# Editing a nanobody against the Peregrin bromodomain

The target is the bromodomain of human Peregrin.

Target sequence: MQLTPFLILLRKTLEQLQEKDTGNIFSEPVPLSEVPDYLDHIKKPMDFFTMKQNLEAYRYLNFDDFEEDFNLIVSNCLKYNAKDTIFYRAAVRLREQGGAVLRQA

Starting nanobody, numbered sequentially along the chain: QLQLVETGGGLVKPGGSLRLSCVVSGFTVSSYLMAWVRQAPGKELEWVSSIRANEGSTYYEDSVKGRFTISTDNAKNTLYLQMSSLKPEDTAVYYCARFHQALGPAHYWGQGTQVTVSS

Predicted starting complex, target first:
Amino acid sequence: MQLTPFLILLRKTLEQLQEKDTGNIFSEPVPLSEVPDYLDHIKKPMDFFTMKQNLEAYRYLNFDDFEEDFNLIVSNCLKYNAKDTIFYRAAVRLREQGGAVLRQA
Amino acid sequence: QLQLVETGGGLVKPGGSLRLSCVVSGFTVSSYLMAWVRQAPGKELEWVSSIRANEGSTYYEDSVKGRFTISTDNAKNTLYLQMSSLKPEDTAVYYCARFHQALGPAHYWGQGTQVTVSS
Repeated sequence: MQLTPFLILLRKTLEQLQEKDTGNIFSEPVPLSEVPDYLDHIKKPMDFFTMKQNLEAYRYLNFDDFEEDFNLIVSNCLKYNAKDTIFYRAAVRLREQGGAVLRQA
Repeated sequence: QLQLVETGGGLVKPGGSLRLSCVVSGFTVSSYLMAWVRQAPGKELEWVSSIRANEGSTYYEDSVKGRFTISTDNAKNTLYLQMSSLKPEDTAVYYCARFHQALGPAHYWGQGTQVTVSS
């Protein structure tokens, strides 16, 4: 069995990033039926499930594309939610702790 | 119509235990990420614990690990938080919620139940 070192790195990195989402709030897409104004503010929704699907579909051709989608998870949450919410604070924590994961990858 | 109703709060001495309940109607608890959050007087809302029952996954904020246990009774469509070794800093109103990365309308939060830990 041959393994792709890059694909192995992305899978490991995604797992490590998702571990930093201790509340598991970024694991699935925002439910648009329950948040009807979401797309008014957010051009490209992103979440960890979607990233896993993209990874396994070979849509990340380099680490920058992978990192860009992770950064979208963070920036979308910071943009949509007010600063005094638990969701905004969770995104700030994820940016900091995920940034550390990405530097060591 | 979605409804979440928290019960089980009360006054307890440090070291004591309480079990909070959240009876849910309008959706199936086991199909969603469910959470307990809390708000102490004058403080921000704070995430406590989450469960995705269909996947058997539970998650805890560091300060409650080993003391609190989140669970569901799917037949009763009910979410629980078993709290033990309670400390004064656990004093707060506790809310159950359907949890996701966007703050939607308040319809996904219950009215809350007060927990007071005091000697």

All structures and outcomes here are computed from models of the binding interface, not measured.

## 1. Glu55Lys/His100Val/Ala102Gly

This mutant reverses a charge in CDR2 and shrinks two CDR3 side chains. Their original contacts are unknown, because the starting design has no reliable placement on Peregrin. The prediction is essentially unchanged. The mutant cannot be placed either, so the starting design remains the template, the best design so far.

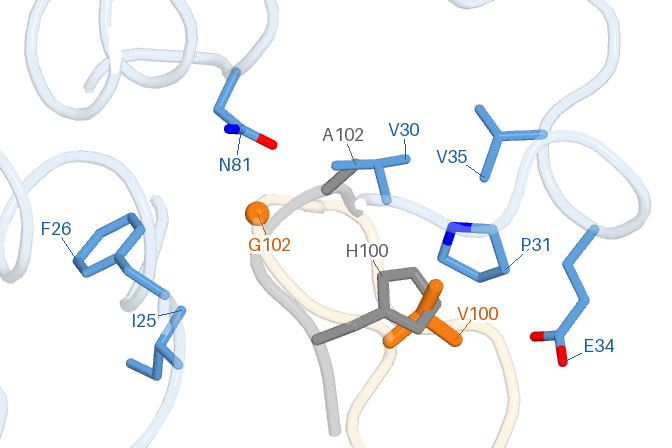
Ala102Gly and His100Val near target Val30, Pro31 and Val35, with old side chains gray, new ones orange and target residues blue. Here and below, any dashes link polar atoms that lie close in one sampled model; the text goes by what most predictions agree on, which may be fewer bonds.

## 2. Tyr59Leu/His100Asn/Gln101Phe

CDR2 loses an aromatic ring, while CDR3 takes an amide and a phenyl group, all at positions without known partners. The mutant comes out behind in the prediction. Its placement stays uncertain, and no contact explains the loss.

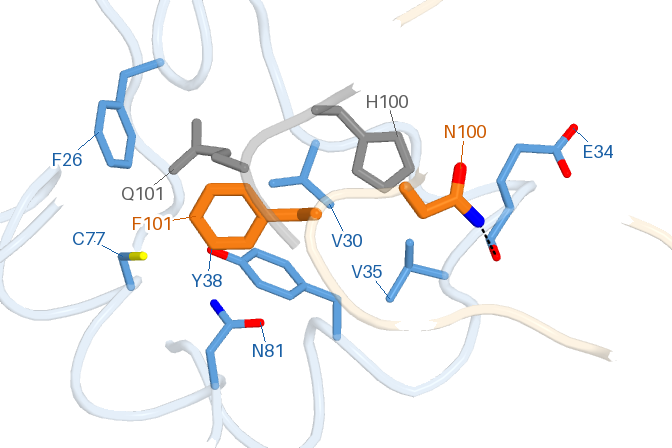
Gln101Phe and His100Asn with target Phe26, Val30 and Asn81.

## 3. Ser31Thr/Thr58Lys/His100Ile

These edits add a methyl group in CDR1, a positive charge in CDR2 and a branched hydrocarbon in CDR3 of the unplaced template. The result is about level, and the template stays. A defined pose does emerge, with Ile100 against target Pro31, while Thr31 and Lys58 find no steady partner.

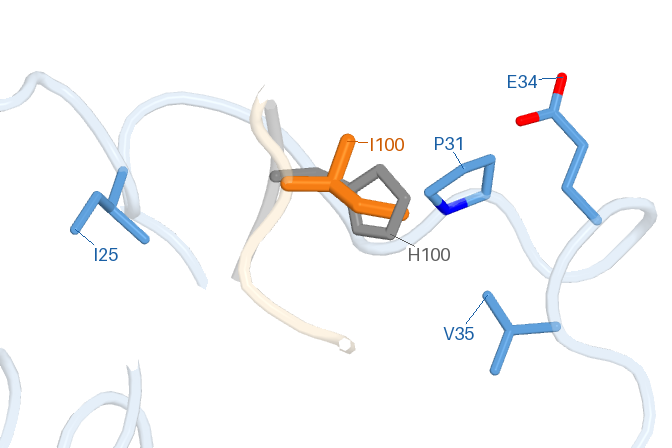
His100Ile with target Ile25, Pro31, Glu34 and Val35.

## 4. Ser50Tyr/His100Ile/Ala102Trp

Isoleucine is tried again at 100, alongside large aromatics in place of two small residues whose contacts are unknown. The modelled interface deteriorates. No dependable pose forms; the added bulk may be hard to accommodate.

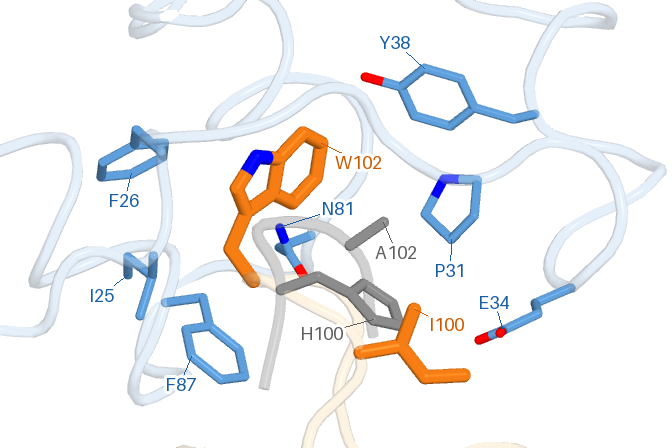
Ala102Trp and His100Ile with target Pro31, Tyr38 and Phe87.

## 5. Ser31Thr/Arg52Lys/His100Tyr

Still without known contacts, the template receives threonine at 31, a different cation at 52 and a larger ring at 100. The modelled interface improves, and all three edits carry forward. Lys52 forms a salt bridge with target Glu28, and Tyr100 rests on target Pro31 and Val35. Since Thr31 has no steady contact, charge pairing and nonpolar packing are the likelier contributors.

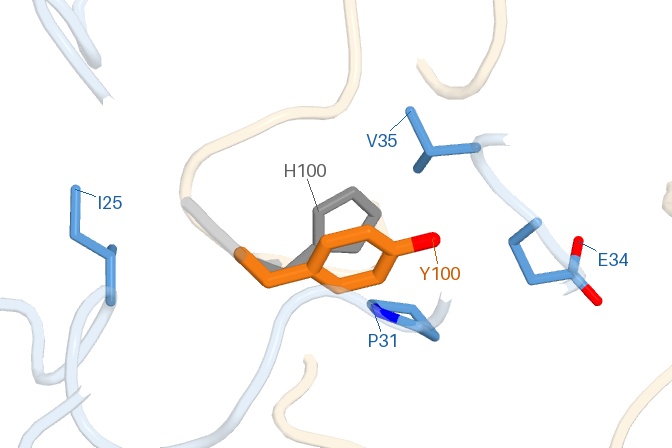
His100Tyr with target Ile25, Pro31, Glu34 and Val35.

## 6. Leu33Thr/Lys52Tyr/Tyr100Leu

In the template, Leu33 lies against target Asn24, Lys52 pairs with target Glu28, and Tyr100 covers target Pro31 and Val35. Replacing all three puts the mutant behind in the prediction. The pose becomes uncertain, possibly because tyrosine at 52 cannot sustain the salt bridge.

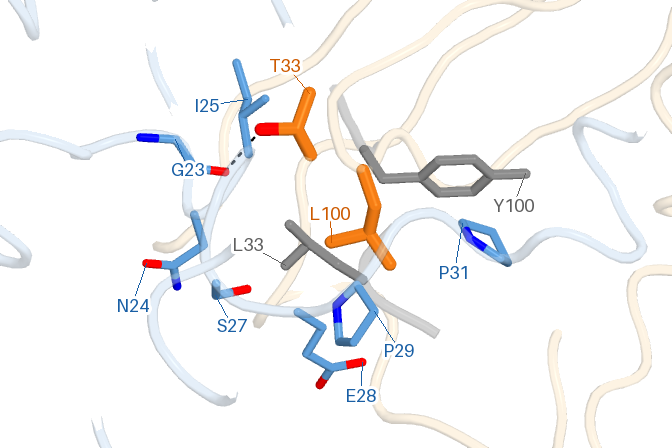
Tyr100Leu and Leu33Thr with target Asn24, Glu28 and Pro31.

## 7. Lys52Arg/Tyr100Val

Arginine replaces the lysine paired with target Glu28, and valine replaces the ring over target Pro31 and Val35. This mutant falls far behind, with no reliable placement. As the charge is conserved, this template may depend on the tyrosine's broad surface, although the edits are not separated.

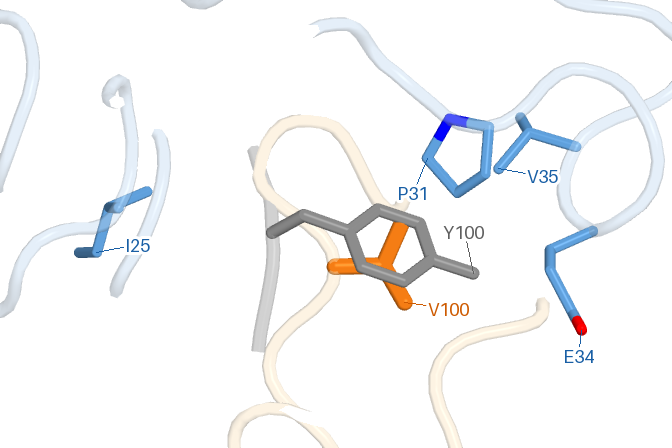
Tyr100Val with target Ile25, Pro31, Glu34 and Val35.

## 8. Thr31Ser/Glu55Arg/Tyr100His

Thr31 has no steady partner, Glu55 sits near the like-charged target Glu28, and Tyr100 touches target Pro31 and Val35. With these edits the modelled interface deteriorates slightly. Arg55 bridges to target Glu28, but His100 reaches only target Pro31. Binder Tyr59 gains packing with target Thr22, and Tyr108 replaces Arg98 in packing against target Glu34. Better charge pairing may partly offset the smaller ring.

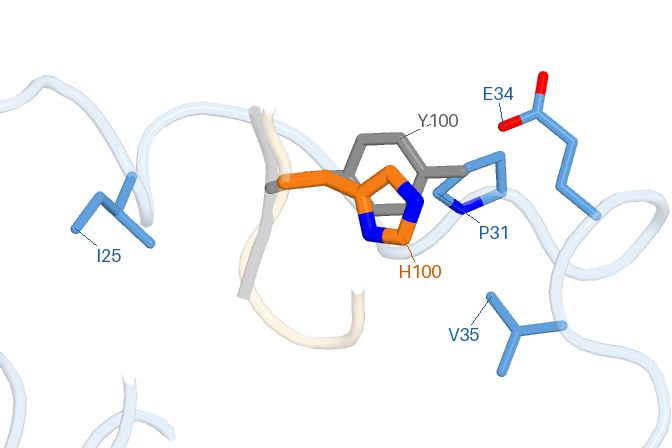
Tyr100His with target Pro31, Glu34 and Val35.

## 9. Lys52Leu/His107Asn

Leucine replaces the cation facing target Glu28, and asparagine replaces a histidine with no lasting target contact. The mutant comes out far behind in the prediction. Its pose is unresolved, and losing the salt bridge is the most plausible cause.

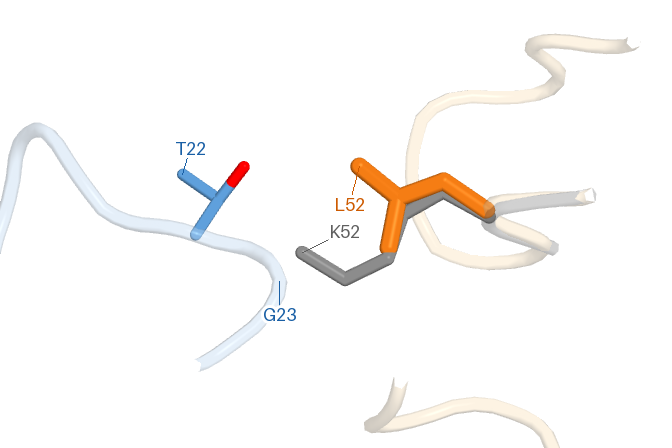
Lys52Leu with target Thr22 and Gly23, the old binder laid onto the new pose.

## 10. Glu55Tyr/Ala102Tyr

Tyrosines replace Glu55, near target Glu28, and Ala102, which nestles among target Val30, Val35, Tyr38 and Tyr80. The modelled interface deteriorates sharply and loses its defined pose. A site that surrounds a methyl group probably has little room for a phenol ring.

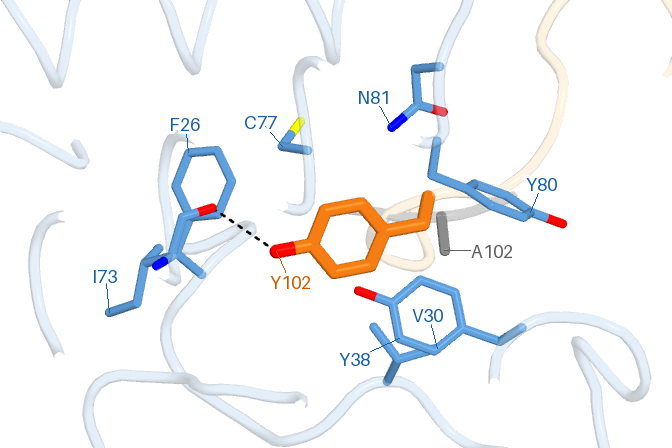
Ala102Tyr with target Val30, Tyr38, Tyr80 and Asn81.

## 11. Lys52Asn/Arg98Lys/Leu103Met

Lys52 and Arg98 form salt bridges with target Glu28 and Glu34 respectively, while Leu103 grazes target Asn81 and Phe87. The prediction puts the mutant behind, without a trustworthy pose. A neutral residue at 52 again accompanies a loss, though either conservative CDR3 edit could contribute.

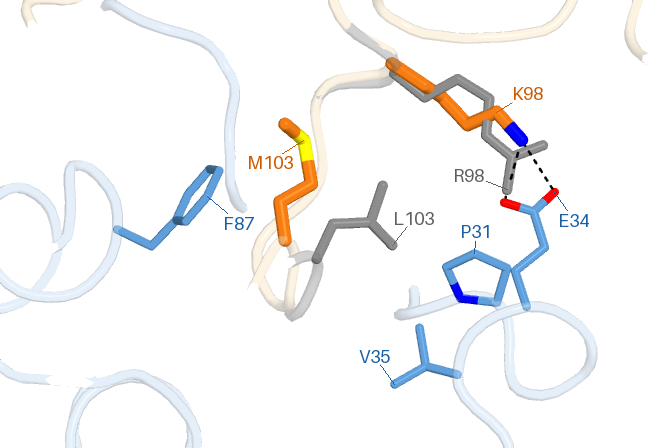
Leu103Met and Arg98Lys with target Glu34, Val35 and Phe87.

## 12. Lys52Arg/Ala102Gly

The partner of target Glu28 becomes arginine, and position 102 gives up the methyl group touching target Val30, Val35, Tyr38 and Tyr80. The mutant comes out ahead and becomes the template.

Arg52 keeps the salt bridge and adds a hydrogen bond to target Ser27, while Gly102 only brushes its neighbours. Framework Leu45 and Trp47 now meet target Ile86, and Glu44 meets target Asp84, although Gln101 loses backbone-mediated hydrogen bonds with target Met46 and Asn81. Glycine may let the nanobody settle differently, while arginine offers more hydrogen-bond donors.

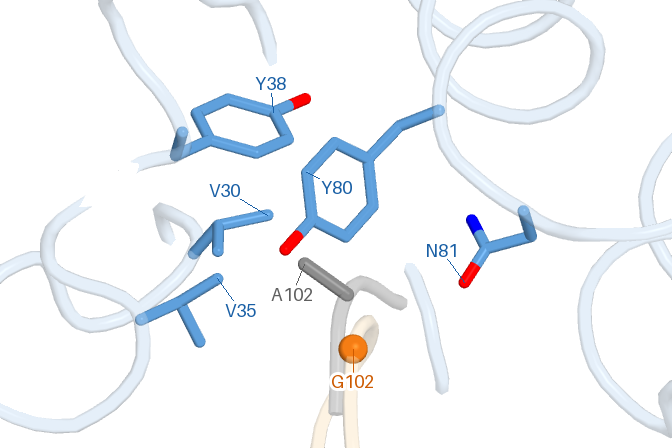
Ala102Gly with target Val30, Val35, Tyr38 and Tyr80.

## 13. Arg52Met/Gln101Tyr

Arg52 engages target Ser27 and Glu28. Gln101 lies among target Phe26, Val30, Cys77 and Phe87 and hydrogen-bonds to target Asn81. On replacing both, the modelled interface deteriorates greatly. No clear pose survives, plausibly because methionine lacks the charge and tyrosine fits poorly where a slender amide sat.

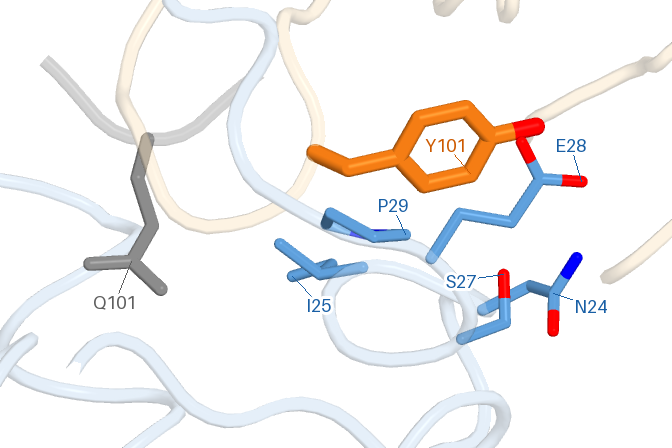
Gln101Tyr with target Asn24, Ser27 and Glu28, the old binder laid onto the new pose.

## 14. Glu55Lys/Tyr100Val/Gly104Pro

Glu55 and Gly104 have no steady partners in this template, whereas Tyr100 spans target Pro31, Glu34 and Val35. The mutant comes out far ahead in the prediction, and all three edits are kept.

Lys55 adds a salt bridge to target Glu28, Val100 touches only target Pro31, and Arg52 gains packing and hydrogen bonds with target Asn24. Binder Glu44, Arg98 and Gln101 each lose some packing. Pro104 makes no steady contact but may stiffen CDR3. No single edit can be credited, and the contrast with mutant 7 suggests that valine's effect depends on its surroundings.

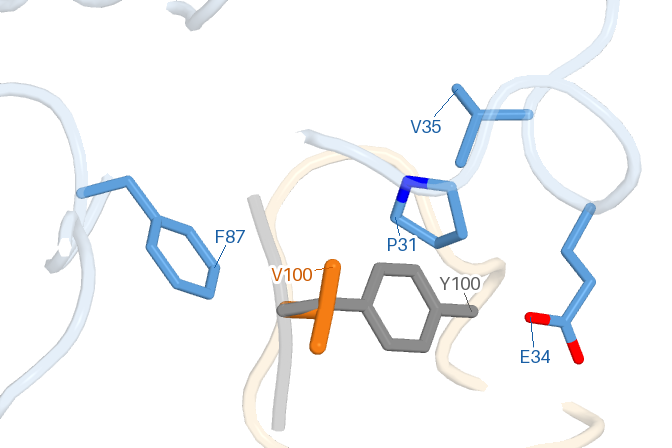
Tyr100Val with target Pro31, Glu34, Val35 and Phe87.

## 15. Tyr32His/Val100Ile/Pro105Asn

Of the three binder residues replaced, only Val100 has a steady partner, target Pro31. The modelled interface deteriorates markedly. Ile100 retains that contact and His32 grazes target Glu34, but Arg52 loses its packing against target Asn24. CDR3 even gains contacts, so the contacts explain little; Tyr32 or Pro105 may help shape the loops.

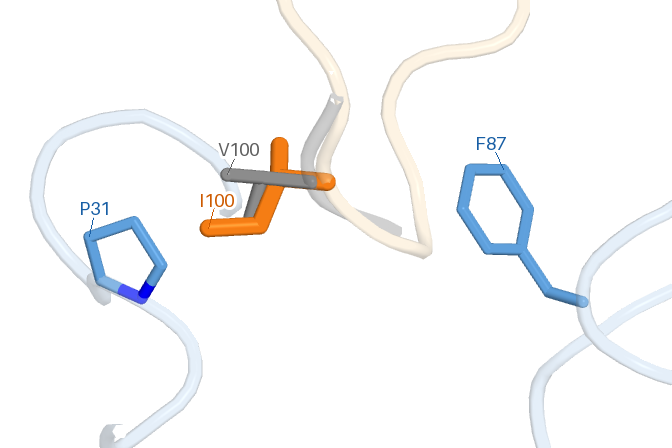
Val100Ile with target Pro31 and Phe87.

## 16. Leu33Arg/Val100Ile

Leu33, which skims target Gly23, Asn24 and Ile25, becomes a long cation, and the valine on target Pro31 grows by one carbon. The prediction leaves this mutant far behind and reliably placed nowhere. Arginine at 33 may crowd the target loop or repel binder Arg52.

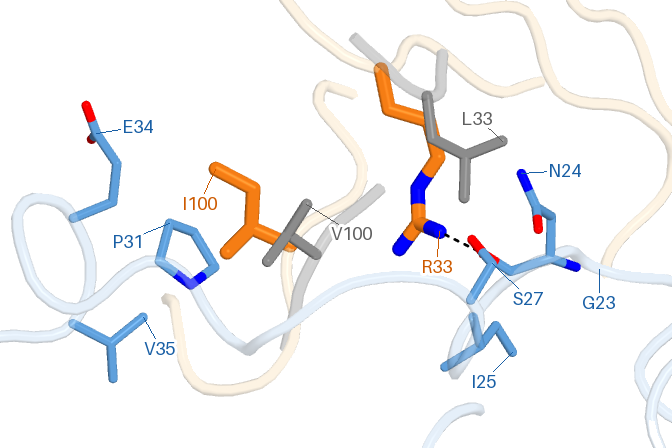
Val100Ile and Leu33Arg with target Gly23, Asn24, Ile25 and Pro31.

## 17. Lys55Glu/Thr58Lys/Val100Leu

These edits reverse the charge paired with target Glu28, add a cation at the uninvolved Thr58, and enlarge the residue on target Pro31. The prediction hardly moves, and the template is retained. Glu55 now faces a like charge, Leu100 keeps the proline contact, Lys58 finds no partner, and Leu103 leaves target Glu34. The salt bridge from 55 thus appears dispensable, unless the other edits compensate.

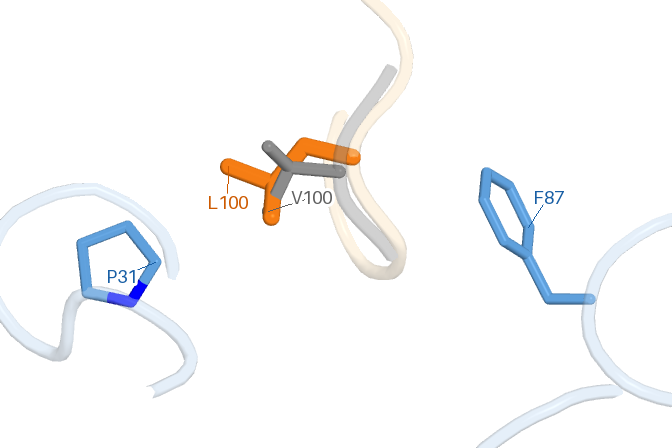
Val100Leu with target Pro31 and Phe87.

## 18. Leu33Lys/Val100Ile/Gln101Met

Leu33 skims the target loop around Asn24, Val100 meets target Pro31, and Gln101 hydrogen-bonds to target Asn81 beside Val30 and Phe87. The mutant lands far behind in the prediction.

Ile100 keeps its partner, and Met101 contacts target Phe26, Cys77 and Phe87 but forfeits the hydrogen bond. Lys33 bonds to the backbone of target Asn24, while Arg52 loses its hold on that residue. The new contacts apparently fail to repay the polar ones lost.

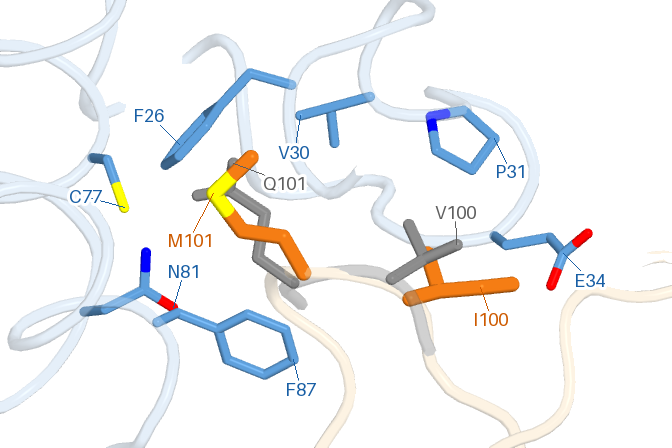
Gln101Met and Val100Ile with target Phe26, Pro31, Cys77, Asn81 and Phe87.

## 19. Val100His/Gly102Ala

Histidine replaces the valine on target Pro31, and alanine replaces the glycine lightly touching target Val35, Tyr80 and Asn81. The modelled interface deteriorates steeply.

His100 adds a hydrogen bond to target Glu34, and Ala102 fits among target Val30, Val35, Tyr38 and Tyr80. However, framework Val37 and Leu45 leave target Ile86, and Arg52 loses its bond to the backbone of target Asn24. Echoing mutant 12, a snugger CDR3 may come at the expense of the wider interface.

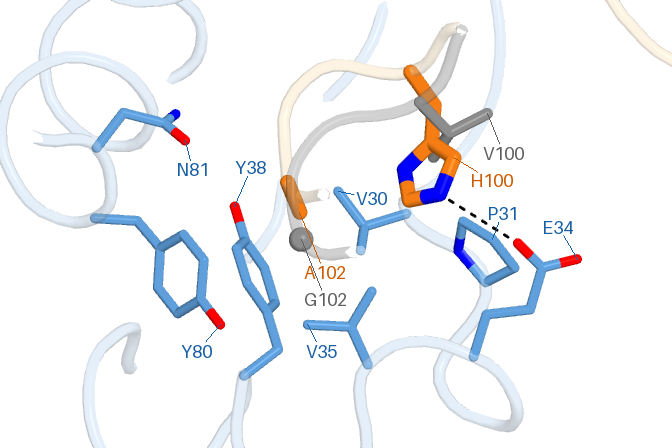
Gly102Ala and Val100His with target Pro31, Glu34, Tyr38 and Tyr80.

## The final design

The best design is mutant 14, which carries Ser31Thr/Glu55Lys/His100Val/Ala102Gly/Gly104Pro relative to the start. It comes out far ahead of the starting nanobody, with a confidently predicted interface.

Final sequence: QLQLVETGGGLVKPGGSLRLSCVVSGFTVSTYLMAWVRQAPGKELEWVSSIRANKGSTYYEDSVKGRFTISTDNAKNTLYLQMSSLKPEDTAVYYCARFVQGLPPAHYWGQGTQVTVSS

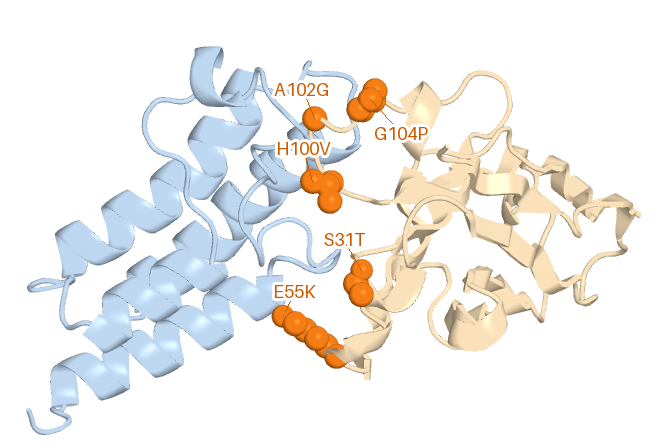
The final complex, with the target pale blue, the binder pale orange and side chains that differ from the start as orange spheres.

## What the predictions favor

In CDR2, the predictions favor a cation at 52, with arginine reaching target Asn24, Ser27 and Glu28 together. Every mutant with a neutral residue there falls behind, although each carries other edits too. Lysine at 55 also pairs with target Glu28 but seems less important.

In CDR3, they favor a compact aliphatic residue at 100 against target Pro31, glutamine at 101 to bond with target Asn81, and glycine at 102. Arg98 pairs with target Glu34, and Phe99 lies against target Ile25, Ile86 and Phe87. The framework extends the interface, with Val37 and Leu45 on target Ile86, Glu44 paired with target Arg89, and Trp47 against target Thr22 and Gly23.

Residues without steady contacts also appear to count: mutant 1 lacks only the final design's Thr31 and Pro104, yet merely matches the start. Judging from combined edits, the predictions disfavor cations at 33, aromatics at 101 or 102, and extra CDR3 packing that costs the contacts with target Asn24 and Ile86.